# Tuning an antibody Fv against a helix and strand of acylphosphatase

The surface this Fv covers on *Thermogymnomonas acidicola* acylphosphatase consists of a helix, a neighbouring β-strand and the loop that joins them. It mixes charged side chains, hydrophobic patches and exposed main chain. Every structure and binding outcome here is a computed prediction, not a measurement.

Target sequence: MGMKSYRVRFFGRVQGVNFRRSTADMARRLGVRGWVMNMPDGSVEALLQGPEERVRELVDYCRTSIRLASVTRVQLEEVEAEEFMDFTVRL

Starting Fv: VH: EVQLVESGGGLVQPGGSLRLSCAASGFTSDAESFHWVRQAPGKGLEWVASIYVWFGSASYADSVKGRFTISADTSKNTAYLQMNSLRAEDTAVYYCARDYGEPGEISNHGGFAYWGQGTLVTVSS VL: DIQMTQSPSSLSASVGDRVTITCRASQSVSGNFLAWYQQKPGKAPKLLIYSTSELASGVPSRFSGSRSGTDFTLTISSLQPEDFATYYCQQYHKGNRYTFGQGTKVELK

Predicted structure:
């Protein structure tokens, strides 16, 4: 199973609700690398790198399971990216 | 024009099986989710099952879990409901439903914008 | 799972009346994932309101939705002849699960 990179944007009530930390914690648990950050328009963007099944699992977790968040839309695109060694929260 | 067309309903004895299909057409992108909702004669609406195709995740009402299986074939833009061990209380019109889909986007607006016209399943001895 | 209790189960009204239907969630919910549907005999349900208060495409502005705590309300500001139907609420829950209310029949007085 090859490594995949996805750029993902989460819309809805996703800032100020512990979204980035919850994403990072689950990413590390799943072995997904990359980053997550708040965007000026109120959305959250992430670069998610790992086995496709683990990336899909992480996106579904973020979409449905972060207690204080309400995700209304998810945009995602497979991309080419440099290799990441960990998962970071960016400001 | 967006359409959902259900098929596969009919008369079946208790303990029997049926497979329902929901063919989607006129959507501009691959289906991201499909939902089955049923309505017994003279009764209200009951959610049955959902599949979110890209995630490979399916969910079921407790009343059907272990007996029904939802699946999808994205190459045909079609969802299926395999119904096993059917009971009299499964008698209903079965509707297929969807939220809308945009290319590269998974949306959850908290409601089903598109519905088929339903297919009748009758389970009787 | 969250239960959705609609009230009233039925009501009689005249054309021009203001009609209010309530759905109550059995526990506190985060987010605004409640929808309202209209259904006429022999027809599939039609989406009226999504995300608690957003009007679906082509739905007349006399329909509106609101929320107060665990109570969600559908209001028809001035009932029209085509509005005699059964109305259902529907809540989306975490874990990709859905629950419908039991329905409210709106009949001509």

Binder residues carry H: for the heavy chain or L: for the light, and unprefixed residues belong to the target. Numbering runs sequentially along each chain rather than by an antibody scheme.

At the outset, CDR-H2 lies against the helix around Arg56, Val59, Asp60 and Arg63. CDR-H3 makes main-chain hydrogen bonds along the strand from Thr72 to Leu76, and the light chain meets the connecting loop. Each mutant is built on, and compared with, the current lead.

## L:N96D

L:Asn96, in CDR-L3, hydrogen-bonds to Arg63. In the L:N96D mutant, the predicted hold on the target is much stronger, and it becomes the current lead.

The hydrogen bond turns into a salt bridge, the likely source of the gain, since aspartate adds a complementary charge at nearly the same size. Elsewhere H:His109 gains a hydrogen bond to the Val71 backbone and L:Ser30 to Ser70, while H:Tyr52 eases off Arg63 and H:Trp54 off Tyr6.

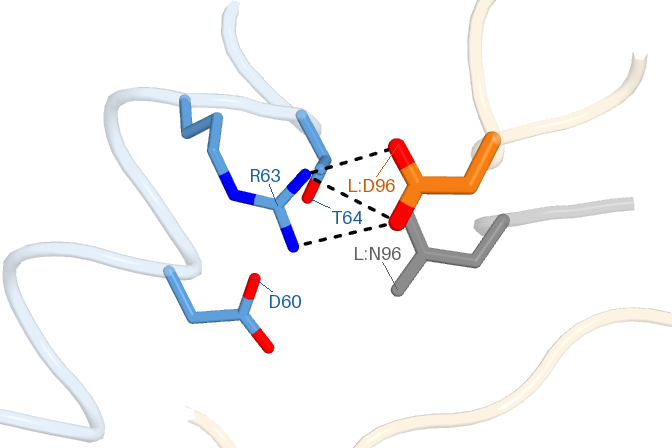
L:N96D beside Asp60, Arg63 and Thr64, with the old side chain gray, the new one orange and target residues blue. Throughout, dashed lines are the polar contacts of just the one model drawn; the text goes by what most predictions agree on, which may be fewer bonds.

## H:N108D

H:Asn108, in CDR-H3, rests against Arg73. For this mutant, the computed result is a loss of binding relative to the current lead.

The aspartate still lies against Arg73 but forms no salt bridge. It may pay for shedding water without receiving anything in return.

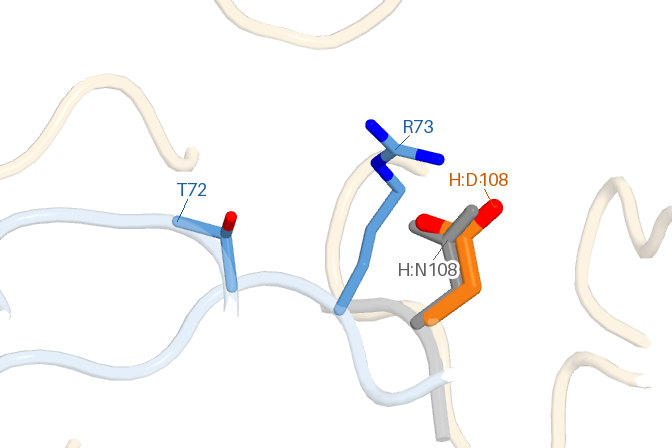
H:N108D with Thr72 and Arg73.

## H:F55I/H:N108V

H:Phe55, in CDR-H2, covers Val59, Asp60 and Arg63, while H:Asn108 leans on Arg73. The pair is predicted to improve binding, and both substitutions are carried forward.

H:Ile55 keeps Asp60 and Arg63, and H:Val108 only grazes Thr72 and Arg73. H:Ser107 gains a hydrogen bond to Arg63, the H:Pro103 backbone gains one to Gln75, and H:Trp54 regains Tyr6, though L:Ser30 loses its bond to Ser70. The loops may simply seat better, but neither substitution can be credited alone.

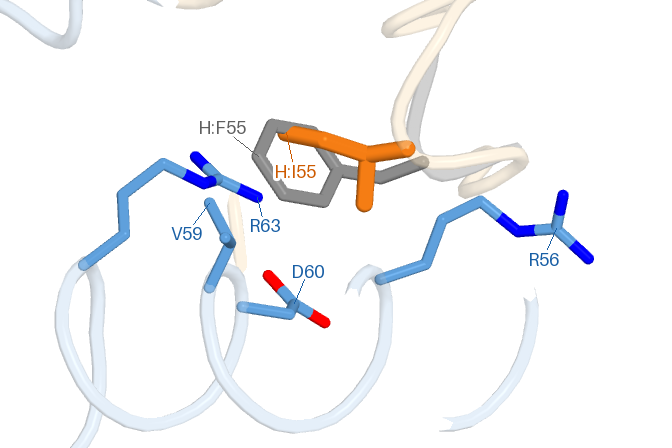
H:F55I with Arg56, Val59, Asp60 and Arg63.

## H:V108P

H:Val108 has only glancing contact with Thr72 and Arg73. Judged against the current lead, the proline mutant's modelled hold is far looser.

Proline just brushes Thr72, but its neighbours lose hydrogen bonds to the target backbone: H:Ser107 to Val74 and H:His109 to Val71. Its constrained ring, which also removes the amide hydrogen, probably disrupts pairing with the strand.

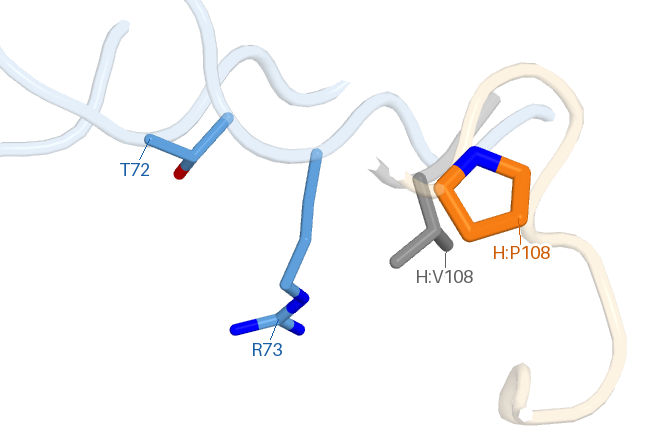
H:V108P beside Thr72 and Arg73.

## H:I106Q

H:Ile106, in CDR-H3, pairs its backbone with Val74 and nestles against Val74 and Leu76. With glutamine here, predicted binding weakens sharply.

The pose shifts, rearranging the CDR-H2 contacts and leaving H:Gln106 skimming Phe11, Arg73 and Gln75. A polar amide seems a poor fit for the hydrophobic patch that anchored this loop.

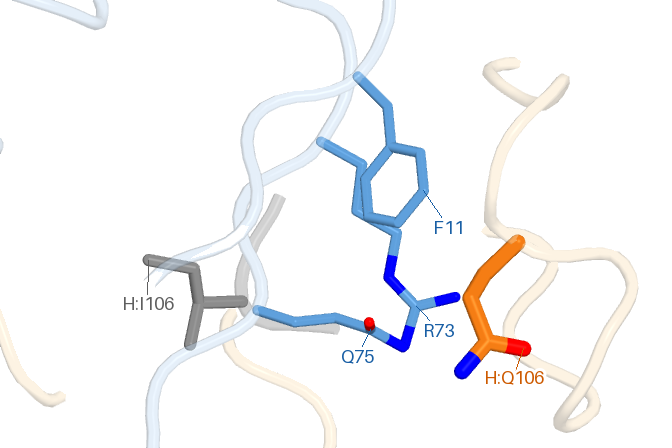
H:I106Q with Phe11, Arg73 and Gln75, the old binder laid onto the new pose.

## H:I55V

H:Ile55 sits against Asp60 and Arg63 on the helix. In the valine mutant, the computed hold is essentially unchanged, so isoleucine stays.

Valine contacts Val59 and Asp60, and H:Tyr52 settles onto Arg63. That exchange may explain why either branched side chain serves.

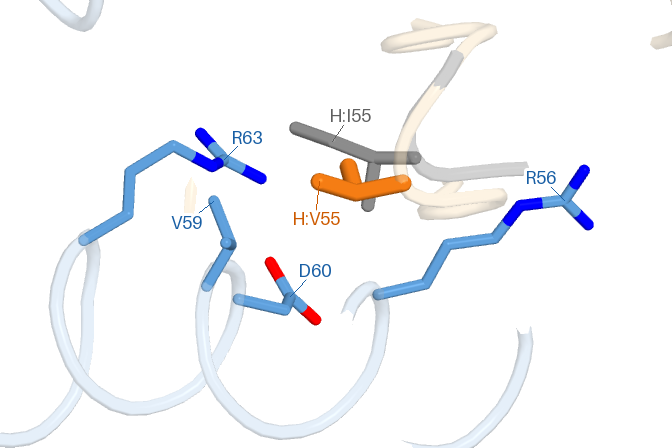
H:I55V with Arg56, Val59, Asp60 and Arg63.

## H:Y52D/L:D96Y

H:Tyr52, in CDR-H2, lightly touches Arg63, and L:Asp96 bridges to that arginine while lying near the like-charged Asp60. The predicted result is a large loss relative to the current lead.

The mutant cannot be placed reliably, so its contacts are unknown. Removing the salt bridge is a plausible cause, but the effect of H:Y52D cannot be separated from it.

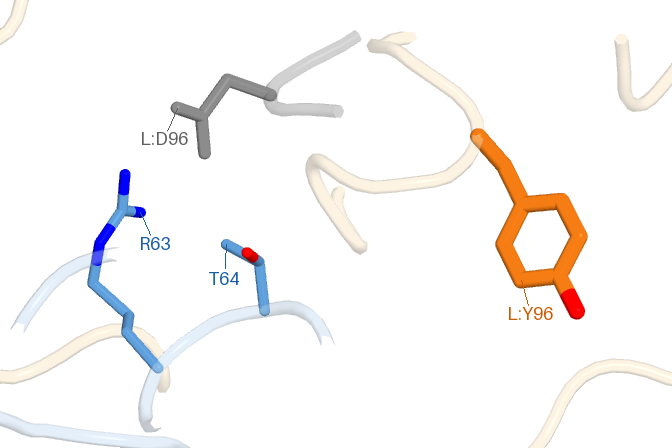
L:D96Y with Arg63 and Thr64, the mutant laid onto the earlier design's pose.

## H:W54F

H:Trp54, in CDR-H2, spreads across Tyr6, Val55, Arg56, Val59 and Leu76. Phenylalanine is predicted to impair binding severely.

The smaller ring keeps Tyr6, Arg56 and Leu76 but no longer reaches Val55 or Val59. Filling this space between helix and sheet appears to take the whole indole.

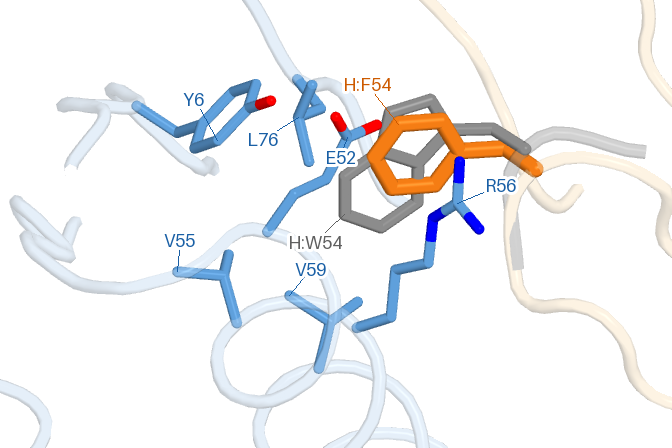
H:W54F among Tyr6, Glu52, Val55, Arg56, Val59 and Leu76.

## H:I55Q/H:S57Y

In CDR-H2, H:Ile55 contacts Asp60 and Arg63, and H:Ser57 grazes Arg63. Against the current lead, this mutant's predicted hold is much looser.

No dependable binding geometry emerges. Lost hydrophobic contact at H:55 or crowding by the tyrosine could be responsible, but contacts cannot settle it.

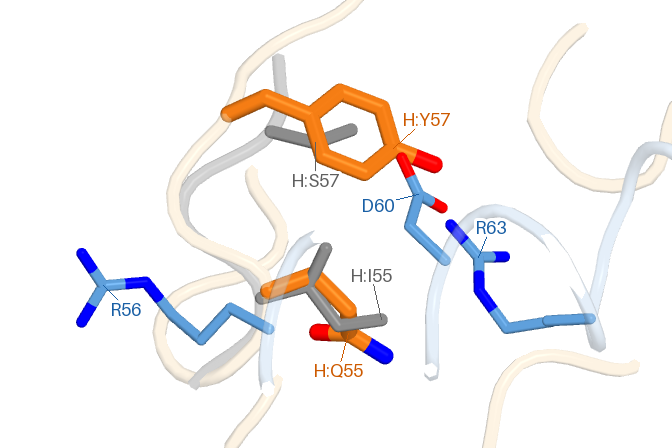
H:I55Q/H:S57Y with Arg56, Asp60 and Arg63, the mutant laid onto the earlier design's pose.

## L:K94Y

L:Lys94, in CDR-L3, lies along Thr64 and hydrogen-bonds to the Ile66 backbone. With tyrosine, modelled binding falls steeply.

The ring only brushes Thr64 and the hydrogen bond is gone, although H:Val108 moves closer to Arg73. Lysine's flexible reach and positive tip probably suit the backbone carbonyls just past the helix.

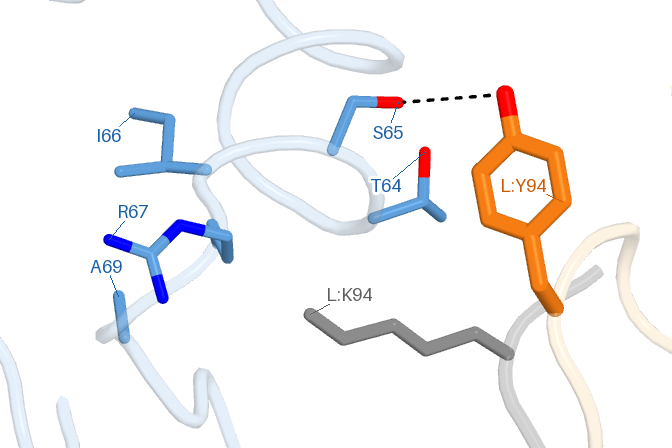
L:K94Y with Thr64, Ser65, Ile66, Arg67 and Ala69.

## H:S107K/L:K94S

H:Ser107, in CDR-H3, hydrogen-bonds to Arg63 and both pairs with and rests on Val74, while L:Lys94 holds Thr64 and Ile66. In this mutant, the predicted hold is far weaker.

H:Lys107 merely skims Thr72, and L:Ser94 makes no lasting contact. H:Pro103 and H:His109 also lose their hydrogen bonds. One side chain looks too long and the other too short, though their shares of the loss are unknown.

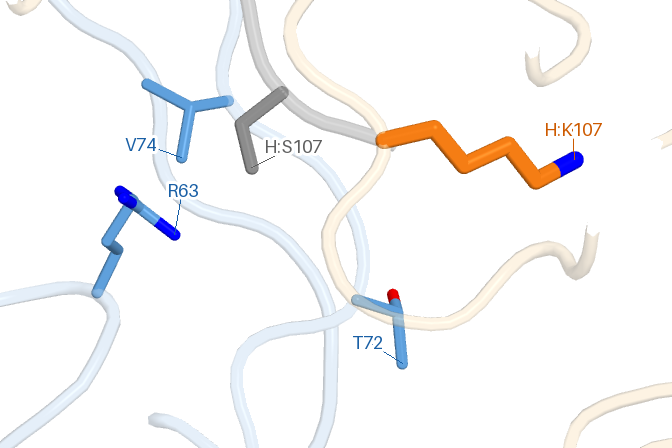
H:S107K with Arg63, Thr72 and Val74.

## H:G56R

H:Gly56, in CDR-H2, has no persistent contact with the target. The computed result for arginine is a gain in binding, and this mutant becomes the current lead.

H:Arg56 lies against the target's own Arg56, despite their like charges. Arginines can stack, so the added contact may outweigh the repulsion, but that explanation is tentative.

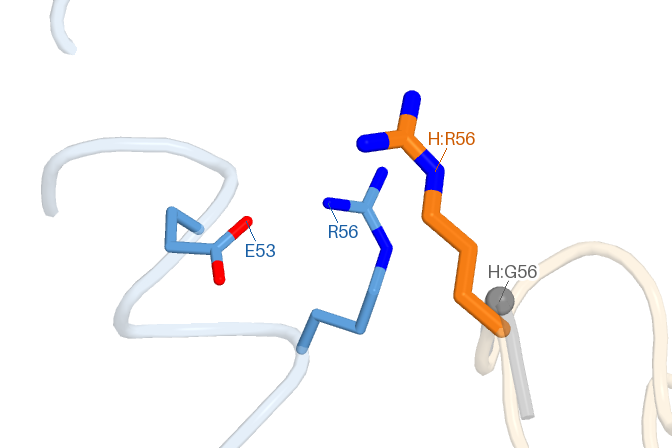
H:G56R with the target's Glu53 and Arg56.

## H:H109D

H:His109, in CDR-H3, hydrogen-bonds to the Val71 backbone and pairs main chains with Thr72. Aspartate is predicted to impair binding.

It touches Thr72 but makes neither bond, and H:Val108 takes over the pairing. H:Ser107 loses its bond to Arg63, H:Pro103 its bond to Gln75, and H:Ile106 its packing against Val74. The carboxylate seems to unsettle the loop's alignment along the strand.

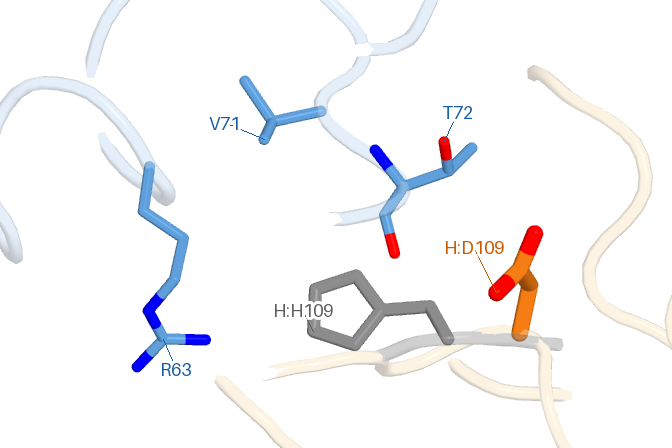
H:H109D with Arg63, Val71 and Thr72.

## H:S107R

H:Ser107 links Arg63 on the helix with Val74 on the strand. Compared with the current lead, the arginine mutant's modelled hold is far looser.

H:Arg107 gives up those contacts and ends up against the like-charged Arg73, while H:Pro103, H:Ile106 and H:His109 lose strand contacts. As with lysine, a long cation apparently cannot take serine's place among the target's arginines.

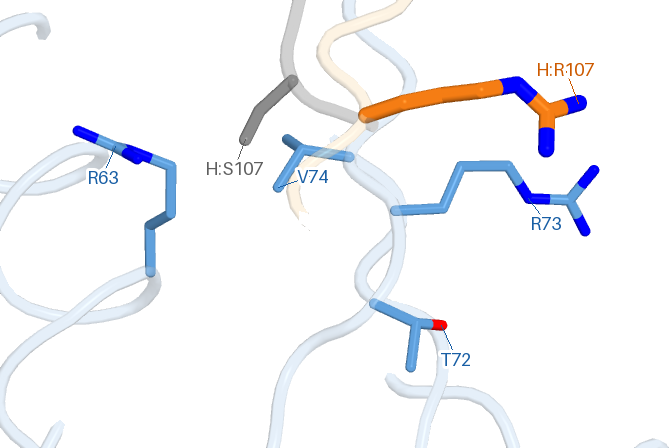
H:S107R with Arg63, Thr72, Arg73 and Val74.

## H:H109L/L:S30Y

H:His109 bonds to the backbone of Val71 and Thr72, and L:Ser30, in CDR-L1, grazes Ser70. With both substitutions, predicted binding holds about steady, and neither is kept.

Leucine loses the Val71 bond but, unlike aspartate, preserves the Thr72 pairing. L:Tyr30 reaches Thr64. The changes may offset each other, or each may matter little.

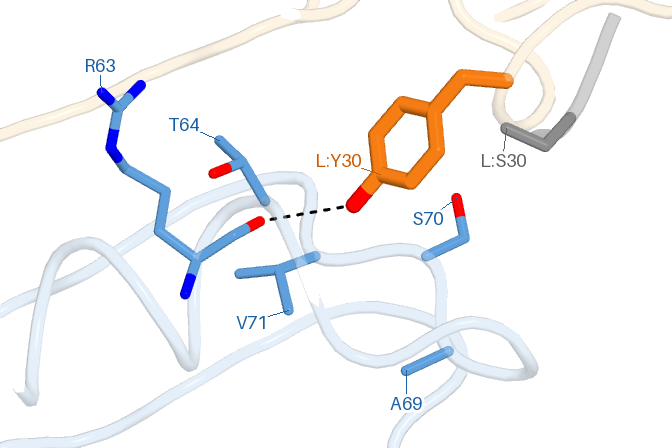
L:S30Y with Arg63, Thr64, Ala69, Ser70 and Val71, the old binder laid onto the new pose.

## H:Y52H/L:D96E

H:Tyr52 lightly contacts Arg63, the salt-bridge partner of L:Asp96. In this mutant, the computed hold is much weaker.

L:Glu96 keeps the bridge, H:His52 rests against Arg63, and H:Ser57 gains a hydrogen bond to Asp60, while H:Pro103 loses its bond to Gln75. These contacts do not explain so large a drop, and either substitution could be responsible.

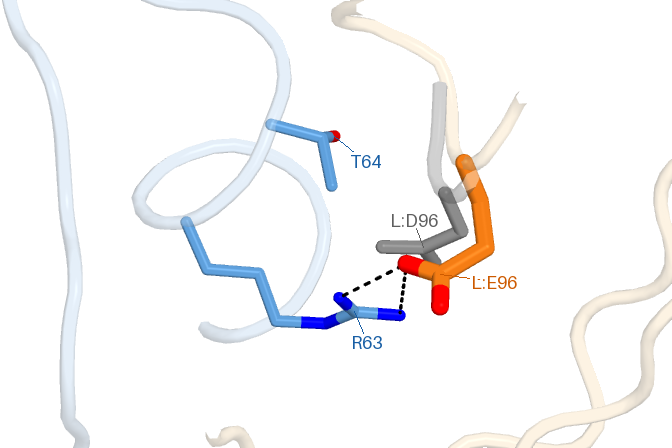
L:D96E with Arg63 and Thr64.

## H:G110S

H:Gly110, in CDR-H3, makes no sustained contact with the target. The predicted result for serine is parity with the current lead, so glycine stays.

Serine does not engage the target either, and the loop seems to tolerate the small addition.

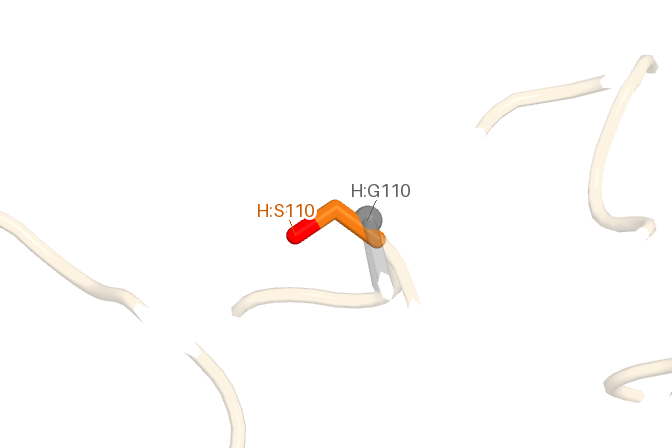
H:G110S, with no target residue close enough to be drawn.

## H:Y100D/H:H109D

In CDR-H3, H:Tyr100 stays clear of the target, while H:His109 bonds to Val71 and Thr72. The pair is predicted to impair binding and is not adopted.

H:Asp100 also makes no steady contact. H:Asp109 again touches Thr72 and hands the main-chain pairing to H:Val108. The resemblance to H:H109D alone suggests that this substitution accounts for much of the loss.

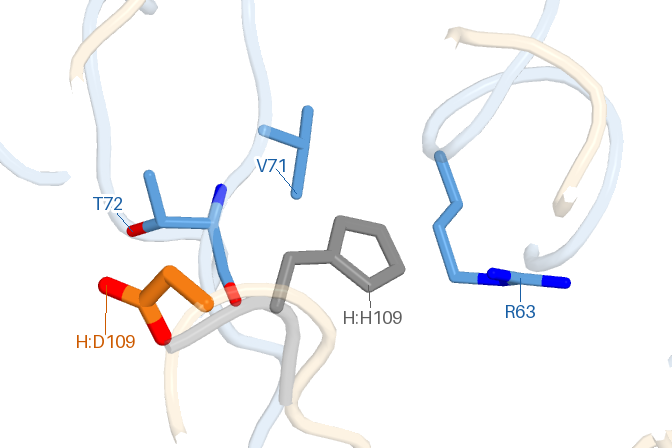
H:H109D in the paired mutant, with Arg63, Val71 and Thr72.

## The resulting design

The best design carries H:F55I/H:G56R/H:N108V/L:N96D. It is predicted to bind far better than the starting Fv, and its interface is modelled with confidence.

Final Fv: VH: EVQLVESGGGLVQPGGSLRLSCAASGFTSDAESFHWVRQAPGKGLEWVASIYVWIRSASYADSVKGRFTISADTSKNTAYLQMNSLRAEDTAVYYCARDYGEPGEISVHGGFAYWGQGTLVTVSS VL: DIQMTQSPSSLSASVGDRVTITCRASQSVSGNFLAWYQQKPGKAPKLLIYSTSELASGVPSRFSGSRSGTDFTLTISSLQPEDFATYYCQQYHKGDRYTFGQGTKVELK

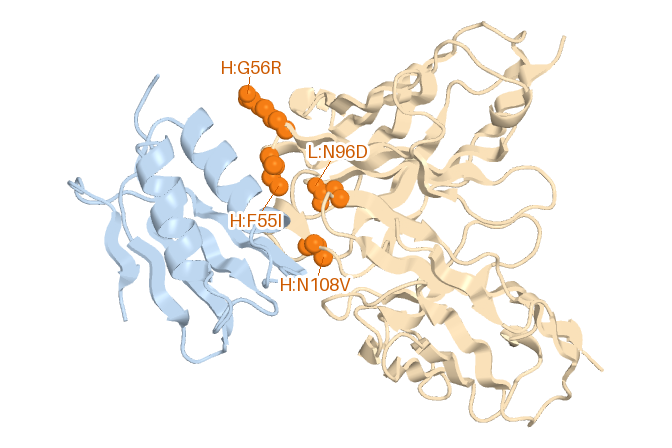
The whole final complex, with the target pale blue, the binder pale orange and side chains that differ from the start shown as orange spheres.

## What this target wants from a binder

On the helix, the predictions favor tryptophan at H:54 to reach Val55 and Val59 as well as Tyr6 and Leu76, isoleucine or valine at H:55, and arginine over glycine at H:56. Arg63 is best met by aspartate at L:96 and a small serine at H:107. Lysine at L:94 serves the backbone of the connecting loop.

Along the strand, they favor intact main-chain pairing from Thr72 to Leu76, with hydrophobic isoleucine at H:106 and valine at H:108. H:Glu105 bridges to Arg73, although that contact goes untested. At H:109, histidine or possibly leucine keeps the pairing.

The predictions argue against proline at H:108, aspartate at H:108 or H:109, glutamine at H:106, long cations at H:107, a smaller ring at H:54 and tyrosine at L:94. Charge alone is a poor guide on this surface, where fit and backbone alignment appear to decide whether a charged side chain helps.